Fitting a minibinder to a nucleoside triphosphate pyrophosphatase

This site on a Pseudomonadota nucleoside triphosphate pyrophosphatase poses a mixed chemical problem. Small nonpolar patches on a helix and an adjoining loop lie among charged side chains and exposed backbone, so a binder has to cover the former without leaving buried polar groups unpaired.

Target sequence: MLILASASSHRAELLERLRLPFQVRPADVAEKALPREPPVDMAKRLAEAKALAVHRLIPGAVIIGSDQVATLDGELVRKPGGRAAARRQLEAASGRLVQFDTAVCVCAPDGSIQLENVPFRVQFRELSAPGIEAYLDQEQPYDCAGSFRAEGLGIVLFERLEGDDPTALIGLPLIALSRMLRRIGYPLPD

Starting binder, 85 residues: MSLERFFEDEEGQERLLEIALEIARKKYGEGEFDEDVLYAHLKAFYNYLFKYRDEFSAEERFEMFLEAFEIIIEELAEKRREREQ

A model of the two together, with the target as the first chain:
Amino acid sequence: MLILASASSHRAELLERLRLPFQVRPADVAEKALPREPPVDMAKRLAEAKALAVHRLIPGAVIIGSDQVATLDGELVRKPGGRAAARRQLEAASGRLVQFDTAVCVCAPDGSIQLENVPFRVQFRELSAPGIEAYLDQEQPYDCAGSFRAEGLGIVLFERLEGDDPTALIGLPLIALSRMLRRIGYPLPD
Amino acid sequence: MSLERFFEDEEGQERLLEIALEIARKKYGEGEFDEDVLYAHLKAFYNYLFKYRDEFSAEERFEMFLEAFEIIIEELAEKRREREQ
């Protein structure tokens, strides 16, 4: 039994690409930063916590957990909460590189875990004030860290994407995940 | 048990996690938070502290663990209440 410990429809859609049967069982985790925990380690902790929480309920299953953080110059980029904050975040990102760190955890039935972080970077174009306003009018991304949806209209804001696995940017790093699943005997092509 | 013993091996880890769960049950009440999620967070953060044990003293790691415990349980209890409203 394979279980995705996430409520994210985008992660479920990505996992469908591996053509393995699975179920979805989200874990509602605590999302605040912990003492002296860098953003990358927060993503890894949250991915691990989601997998472990579901493993405690269903110890015979293979559990996939994942989490993603965005940073600008090493500082965590959070949800803006409203339009004014969203404008400021996009102004700050203009012409700069935003890094996404997507952690993926596979918890085996015996409780052992595999845990990886997959970085991906987004180079923003120089954004004009009218362009920012038009984007905000159309997407209203106030529940998105950094005030954009990379998988939606946000791509028009980018100059280029840098990284090894574009599925990591979307939310579930399939290249790493397929390697992790093969290690525990899943019949994915070699 | 000394602070160092909590961070030496799996037995120390399990003892610390169980004590934390007992404290949470007494302070917040059973059913007022998701125990499986609390355990998972504490275990994941413990693993982080263990990985960086050469950078933090046992006392620092214990203080960080206590702070993490308070942050996590407060948020989980709040989320439980919000879902029930």

Every binding verdict here came from prediction, as did every structure; nothing was measured.

At the start, binder helix 3 lay mainly along the target helix spanning D41 to R56, while binder helix 4 followed the target loop from D28 to R36. Each mutant was made from the incumbent, meaning the best design up to that point.

1. The predicted verdict on A40G was that binding held about steady. In helix 3, binder A40 had nestled against target A49, L52 and A53, which glycine only grazed. Binder A44 picked up target A49 and binder E35 paired with target R56, possibly offsetting the missing methyl. The starting design remained the incumbent.

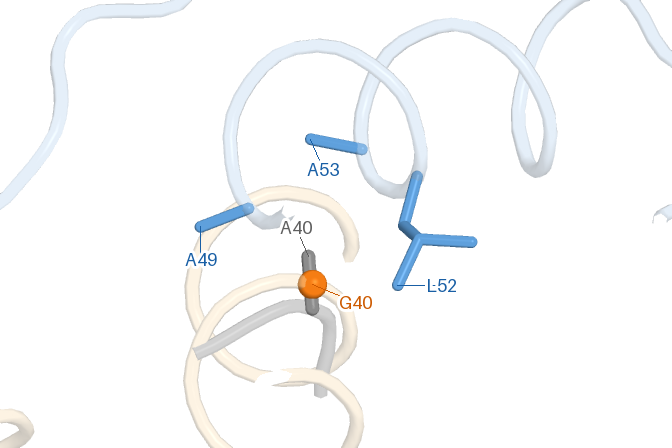
A40G beside target A49, L52 and A53, with the old side chain gray, the new one orange and target residues blue. Each close-up shows one of several predicted models, with close polar atoms joined by dashes; the text follows the consensus of the predictions, so the two can differ.

2. V37L, H41L and K79H together were computed to be strongly unfavorable. Binder V37 had touched target V29, binder H41 had hydrogen-bonded to target R45 and the A30 backbone, and K79 in binder helix 4 had paired with target D28. The mutant could not be placed reliably on the target, leaving no new contacts to interpret, and it was dropped.

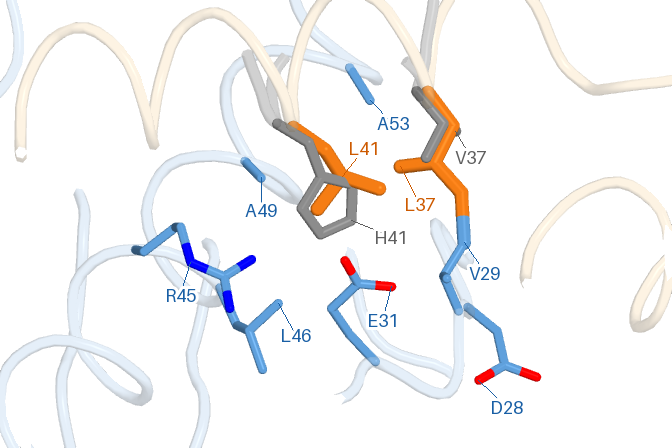
H41L and V37L among target D28, V29, R45 and A49.

3. With D36N, F45D and E60L, the binder was expected to bind far less avidly than the incumbent. Binder N36 still reached target R56, but L60 gave up a salt bridge to target R36. Binder F45, in helix 3, had covered target L34, E37 and R45, whereas aspartate scarcely reached L34. Replacing that ring with a charge was a plausible cause, though it was not tested alone.

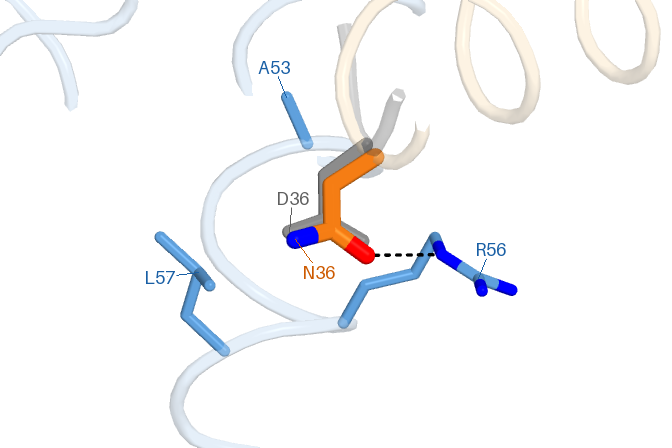
D36N beside target A53, R56 and L57.

4. The changes H41F, E75L and K79R seemed to hurt predicted binding badly. Binder F41 traded histidine's hydrogen bonds for nonpolar contact with target V29, L46 and A49, and R79 kept the bridge to target D28. In helix 4, binder L75 still lay against target A30 and K32 but lost glutamate's hydrogen bonds to the E31 and K32 backbone. Unpaired backbone, a bulkier ring at binder position 41, or both could have been responsible.

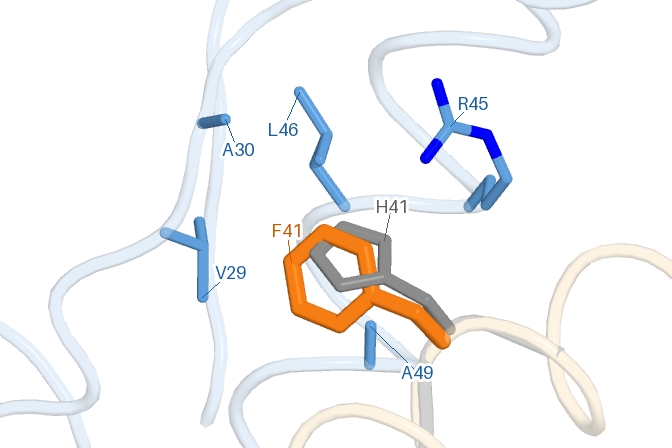
H41F with target V29, A30, R45, L46 and A49.

5. The modelled interface for V37N was about as good as the incumbent's. This helix 3 side chain shifted from target V29 to D28. Elsewhere, binder K79 gained a salt bridge to target E31, and binder H41 lost its bond to target R45. Valine's nonpolar contact looked replaceable, but the change was not kept.

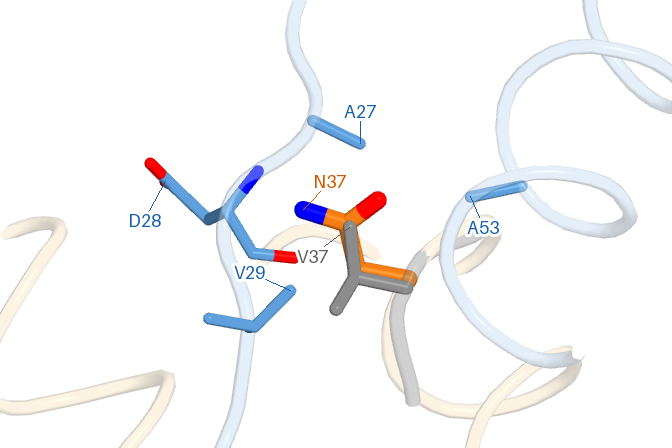
V37N near target A27, D28, V29 and A53.

6. For D36S, V37L and K51M, all in helix 3, the computed verdict was little change. Binder S36 exchanged the target R56 salt bridge for contact with target L57, and binder L37 touched target D28 and V29. Binder M51 removed a positive charge near target K44 but found no lasting partner. Leucine's acceptance here suggested that V37L alone had not sunk mutant 2.

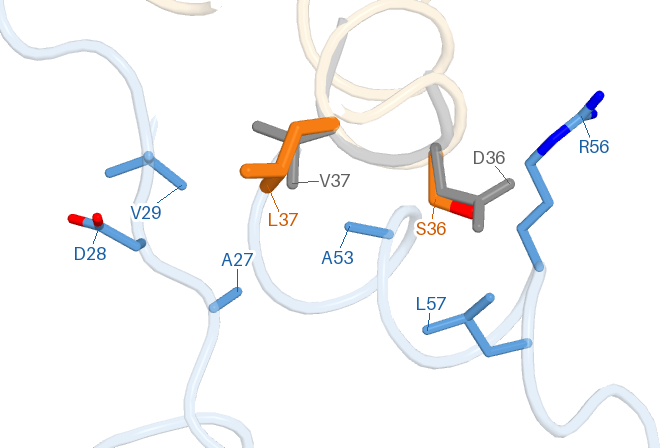
D36S and V37L with target D28, V29, R56 and L57.

7. E60Q, A68Y and R83S, all in helix 4, were predicted to be unfavorable. Binder Q60 and S83 lost salt bridges to target R36 and D28, respectively. Binder Y68 kept alanine's contact with target L34 and hydrogen-bonded to target R45, which in turn parted from binder H41 and A44. The tyrosine may have displaced that arginine, but its effect could not be separated from the lost charges.

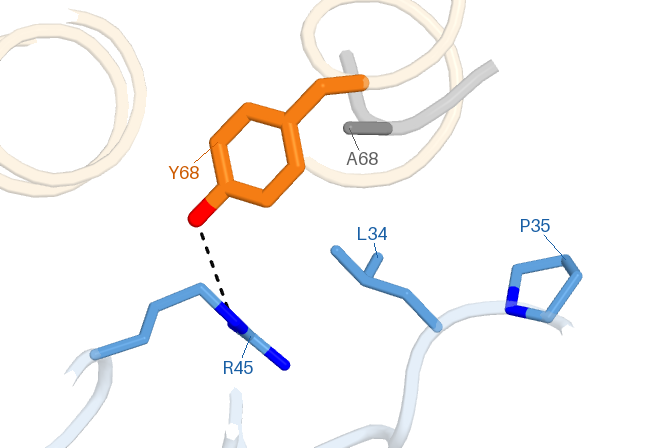
A68Y beside target L34, P35 and R45.

8. The binder carrying Q13M, N47H and Y52K was expected to bind more avidly than the incumbent. In helix 3, binder H47 retained asparagine's hydrogen bond to target E48 and added packing against it, a possible source of the gain. Binder Y52 had only brushed target D41, and K52 made no persistent contact; neither did position 13 in helix 2, before or after. No change was isolated, and all three were carried forward.

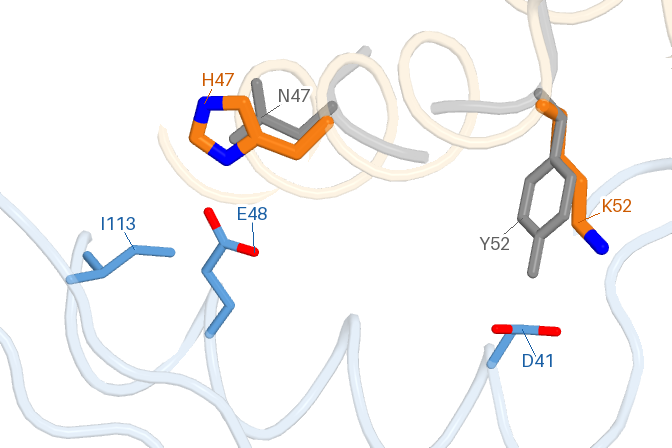
N47H and Y52K with target D41, E48 and I113.

9. The H41G change seemed to help predicted binding. Binder H41 had touched target V29, A30 and A49 and hydrogen-bonded to the A30 backbone and R45, while glycine merely skimmed A49. However, binder Y48, I72 and K79 gained packing on target E37, A30 and D28, respectively. Removing bulk from helix 3 may have let both helices settle better, consistent with the poor showing of the mutants carrying leucine or phenylalanine here. This became the incumbent.

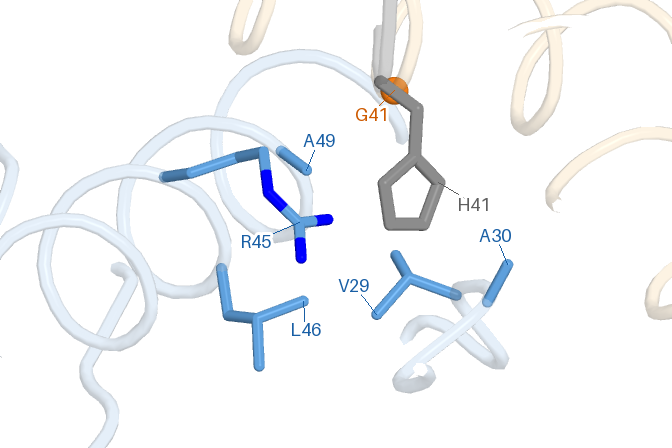
H41G with target V29, A30, R45, L46 and A49.

10. With M64R, the computed interface roughly equalled the incumbent's. Binder M64, in helix 4, had rested on target P35 and R36. Arginine kept only R36, bringing like charges together, and binder Y48 lost its hold on the target loop. A new salt bridge from binder E67 to target R36 may have compensated. Methionine stayed.

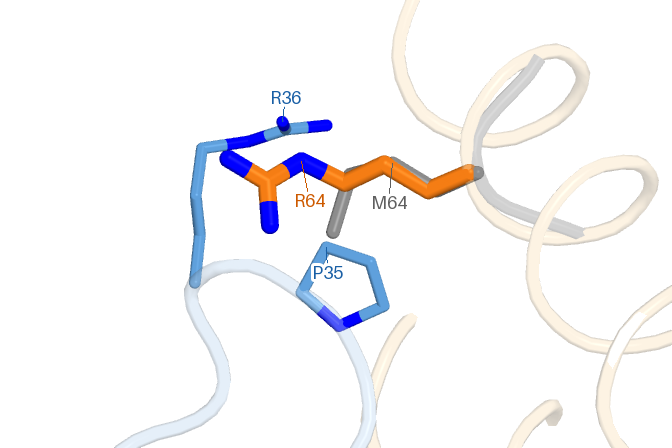
M64R beside target P35 and R36.

11. The predicted verdict on K51H, A68Y and R83P was much weaker binding. Binder H51 had no stable contact, while Y68 again hydrogen-bonded to target R45 and binder Y48 let go of the target loop. Proline at binder position 83 removed the bridge to target D28 and may have frayed the end of helix 4. As in mutant 7, a large residue at 68 came with the loss of R83, so the blame could not be divided.

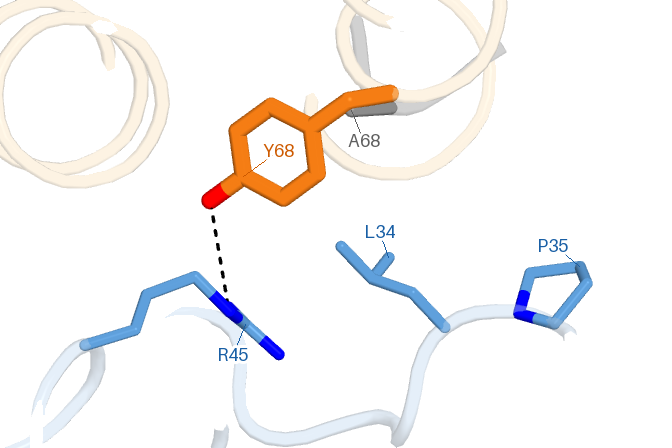
A68Y with target L34, P35 and R45.

12. Y48H, E67D and K79M had essentially no net effect in the model. Binder Y48, in helix 3, had hydrogen-bonded to the target R36 backbone and touched E37, P38 and D41; histidine kept only D41. Binder D67 still met target P35, and M79 touched target D28 without a salt bridge. A new bridge from binder K52 to target D41 perhaps balanced these losses. The incumbent stood.

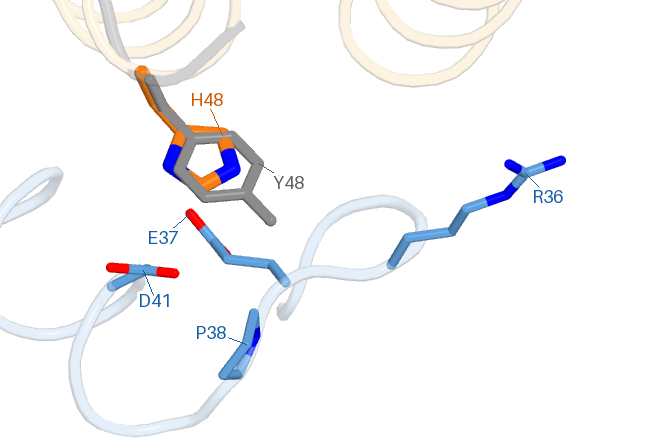
Y48H near target R36, E37, P38 and D41.

13. With A40L, E67N and I72G, the binder was expected to bind far less avidly. Binder A40 had fitted against the target helix, E67 against target P35, and I72 against target A30 and L34. No trustworthy arrangement of the complex emerged. Leucine might have overfilled the alanine's space, and glycine might have left a cavity or loosened helix 4, but both ideas rested only on the old contacts.

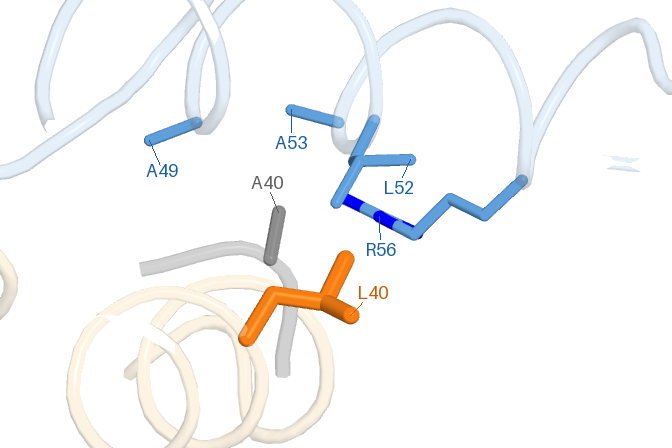
A40L beside target A49, L52, A53 and R56.

14. The helix 3 changes V37F, Y48V and K51W seemed to do little to predicted binding. Binder F37 left target V29 for A27, D28, A53 and L57, and binder W51 replaced a like-charge approach with packing on target D41, K44 and L115. Against that, binder V48 lost the target loop and K79 lost its bridge to target D28. Gains and losses may have cancelled, and nothing was kept.

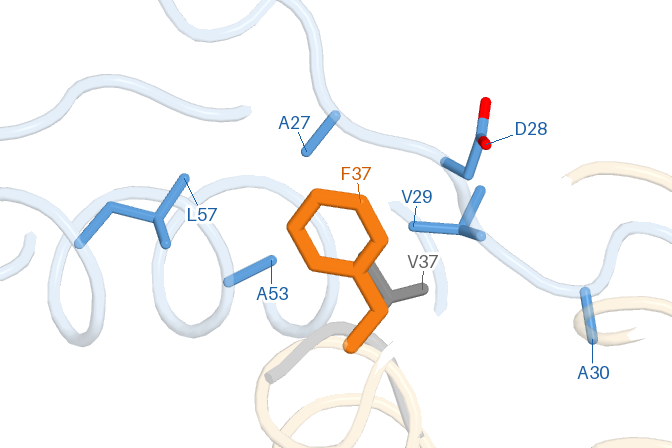
V37F among target A27, D28, V29, A53 and L57.

15. The modelled interface for D36N alone was about level with the incumbent's. Binder N36 replaced the salt bridge to target R56 with a hydrogen bond and also touched target L57. The negative charge therefore looked dispensable, which pointed toward F45D or E60L in mutant 3, although that mutant had a different parent.

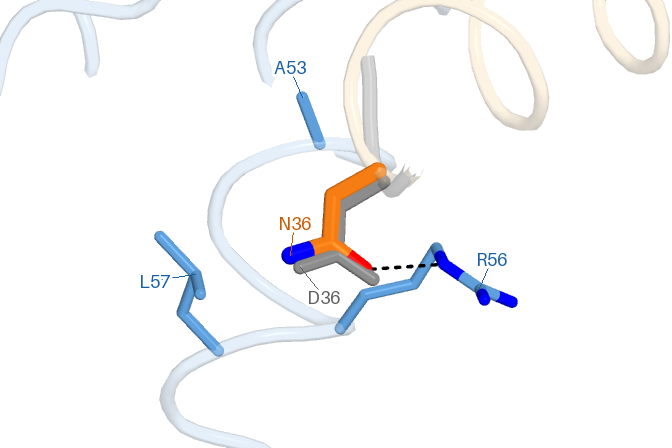
D36N with target A53, R56 and L57.

16. For F45Y, the computed verdict was steady binding. Binder Y45 preserved the ring's packing on target L34 and R45 and added a hydrogen bond to the target P35 backbone. That bond may only have repaid the cost of taking a hydroxyl out of water. Phenylalanine stayed.

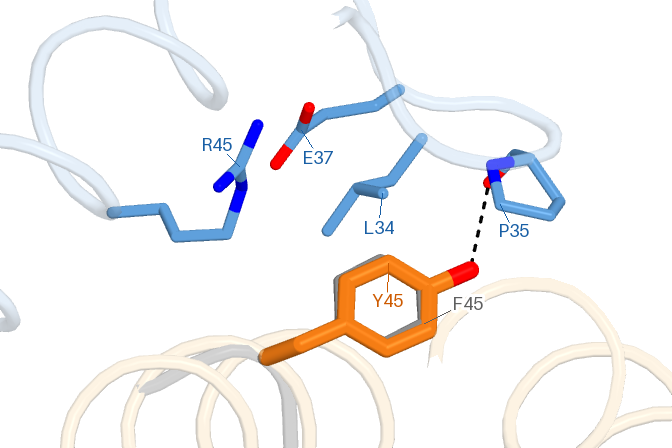
F45Y beside target L34, P35, E37 and R45.

The best design overall was mutant 9, carrying Q13M, H41G, N47H and Y52K. It was predicted to bind better than the start, with a confidently modelled interface.

Final sequence: MSLERFFEDEEGMERLLEIALEIARKKYGEGEFDEDVLYAGLKAFYHYLFKKRDEFSAEERFEMFLEAFEIIIEELAEKRREREQ

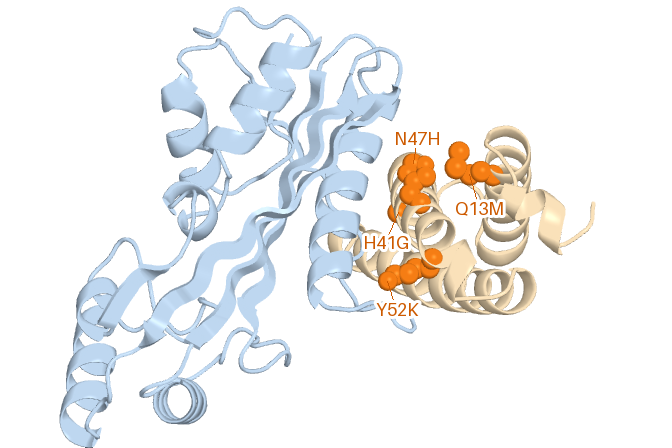
The final complex, with the target pale blue, the binder pale orange and side chains that differ from the start as orange spheres.

Against this target, the predictions favored a low-profile face on binder helix 3, with A40, G41 and A44 opposite the target helix around A49. Glycine at 41 was the only change to win on its own. Around that face they favored an aromatic ring at binder position 45, either phenylalanine or tyrosine, over target L34 and R45. Binder H47 against target E48 also belonged to the best design, though its benefit was never isolated.

Along the target loop, the favored binder kept nonpolar A68, I71 and I72 around target L34, E75 accepting backbone hydrogen bonds, and R83 paired with target D28. Support for these came from contacts and combined changes only. Binder positions 36, 37, 48, 51, 64, 67 and 79 accepted substitutions without a net predicted gain. The predictions disfavored combinations that put bulky side chains at binder 40, 41 or 68, or stripped away F45, I72, E75 or R83, and an added hydrogen bond was no guarantee of a better design.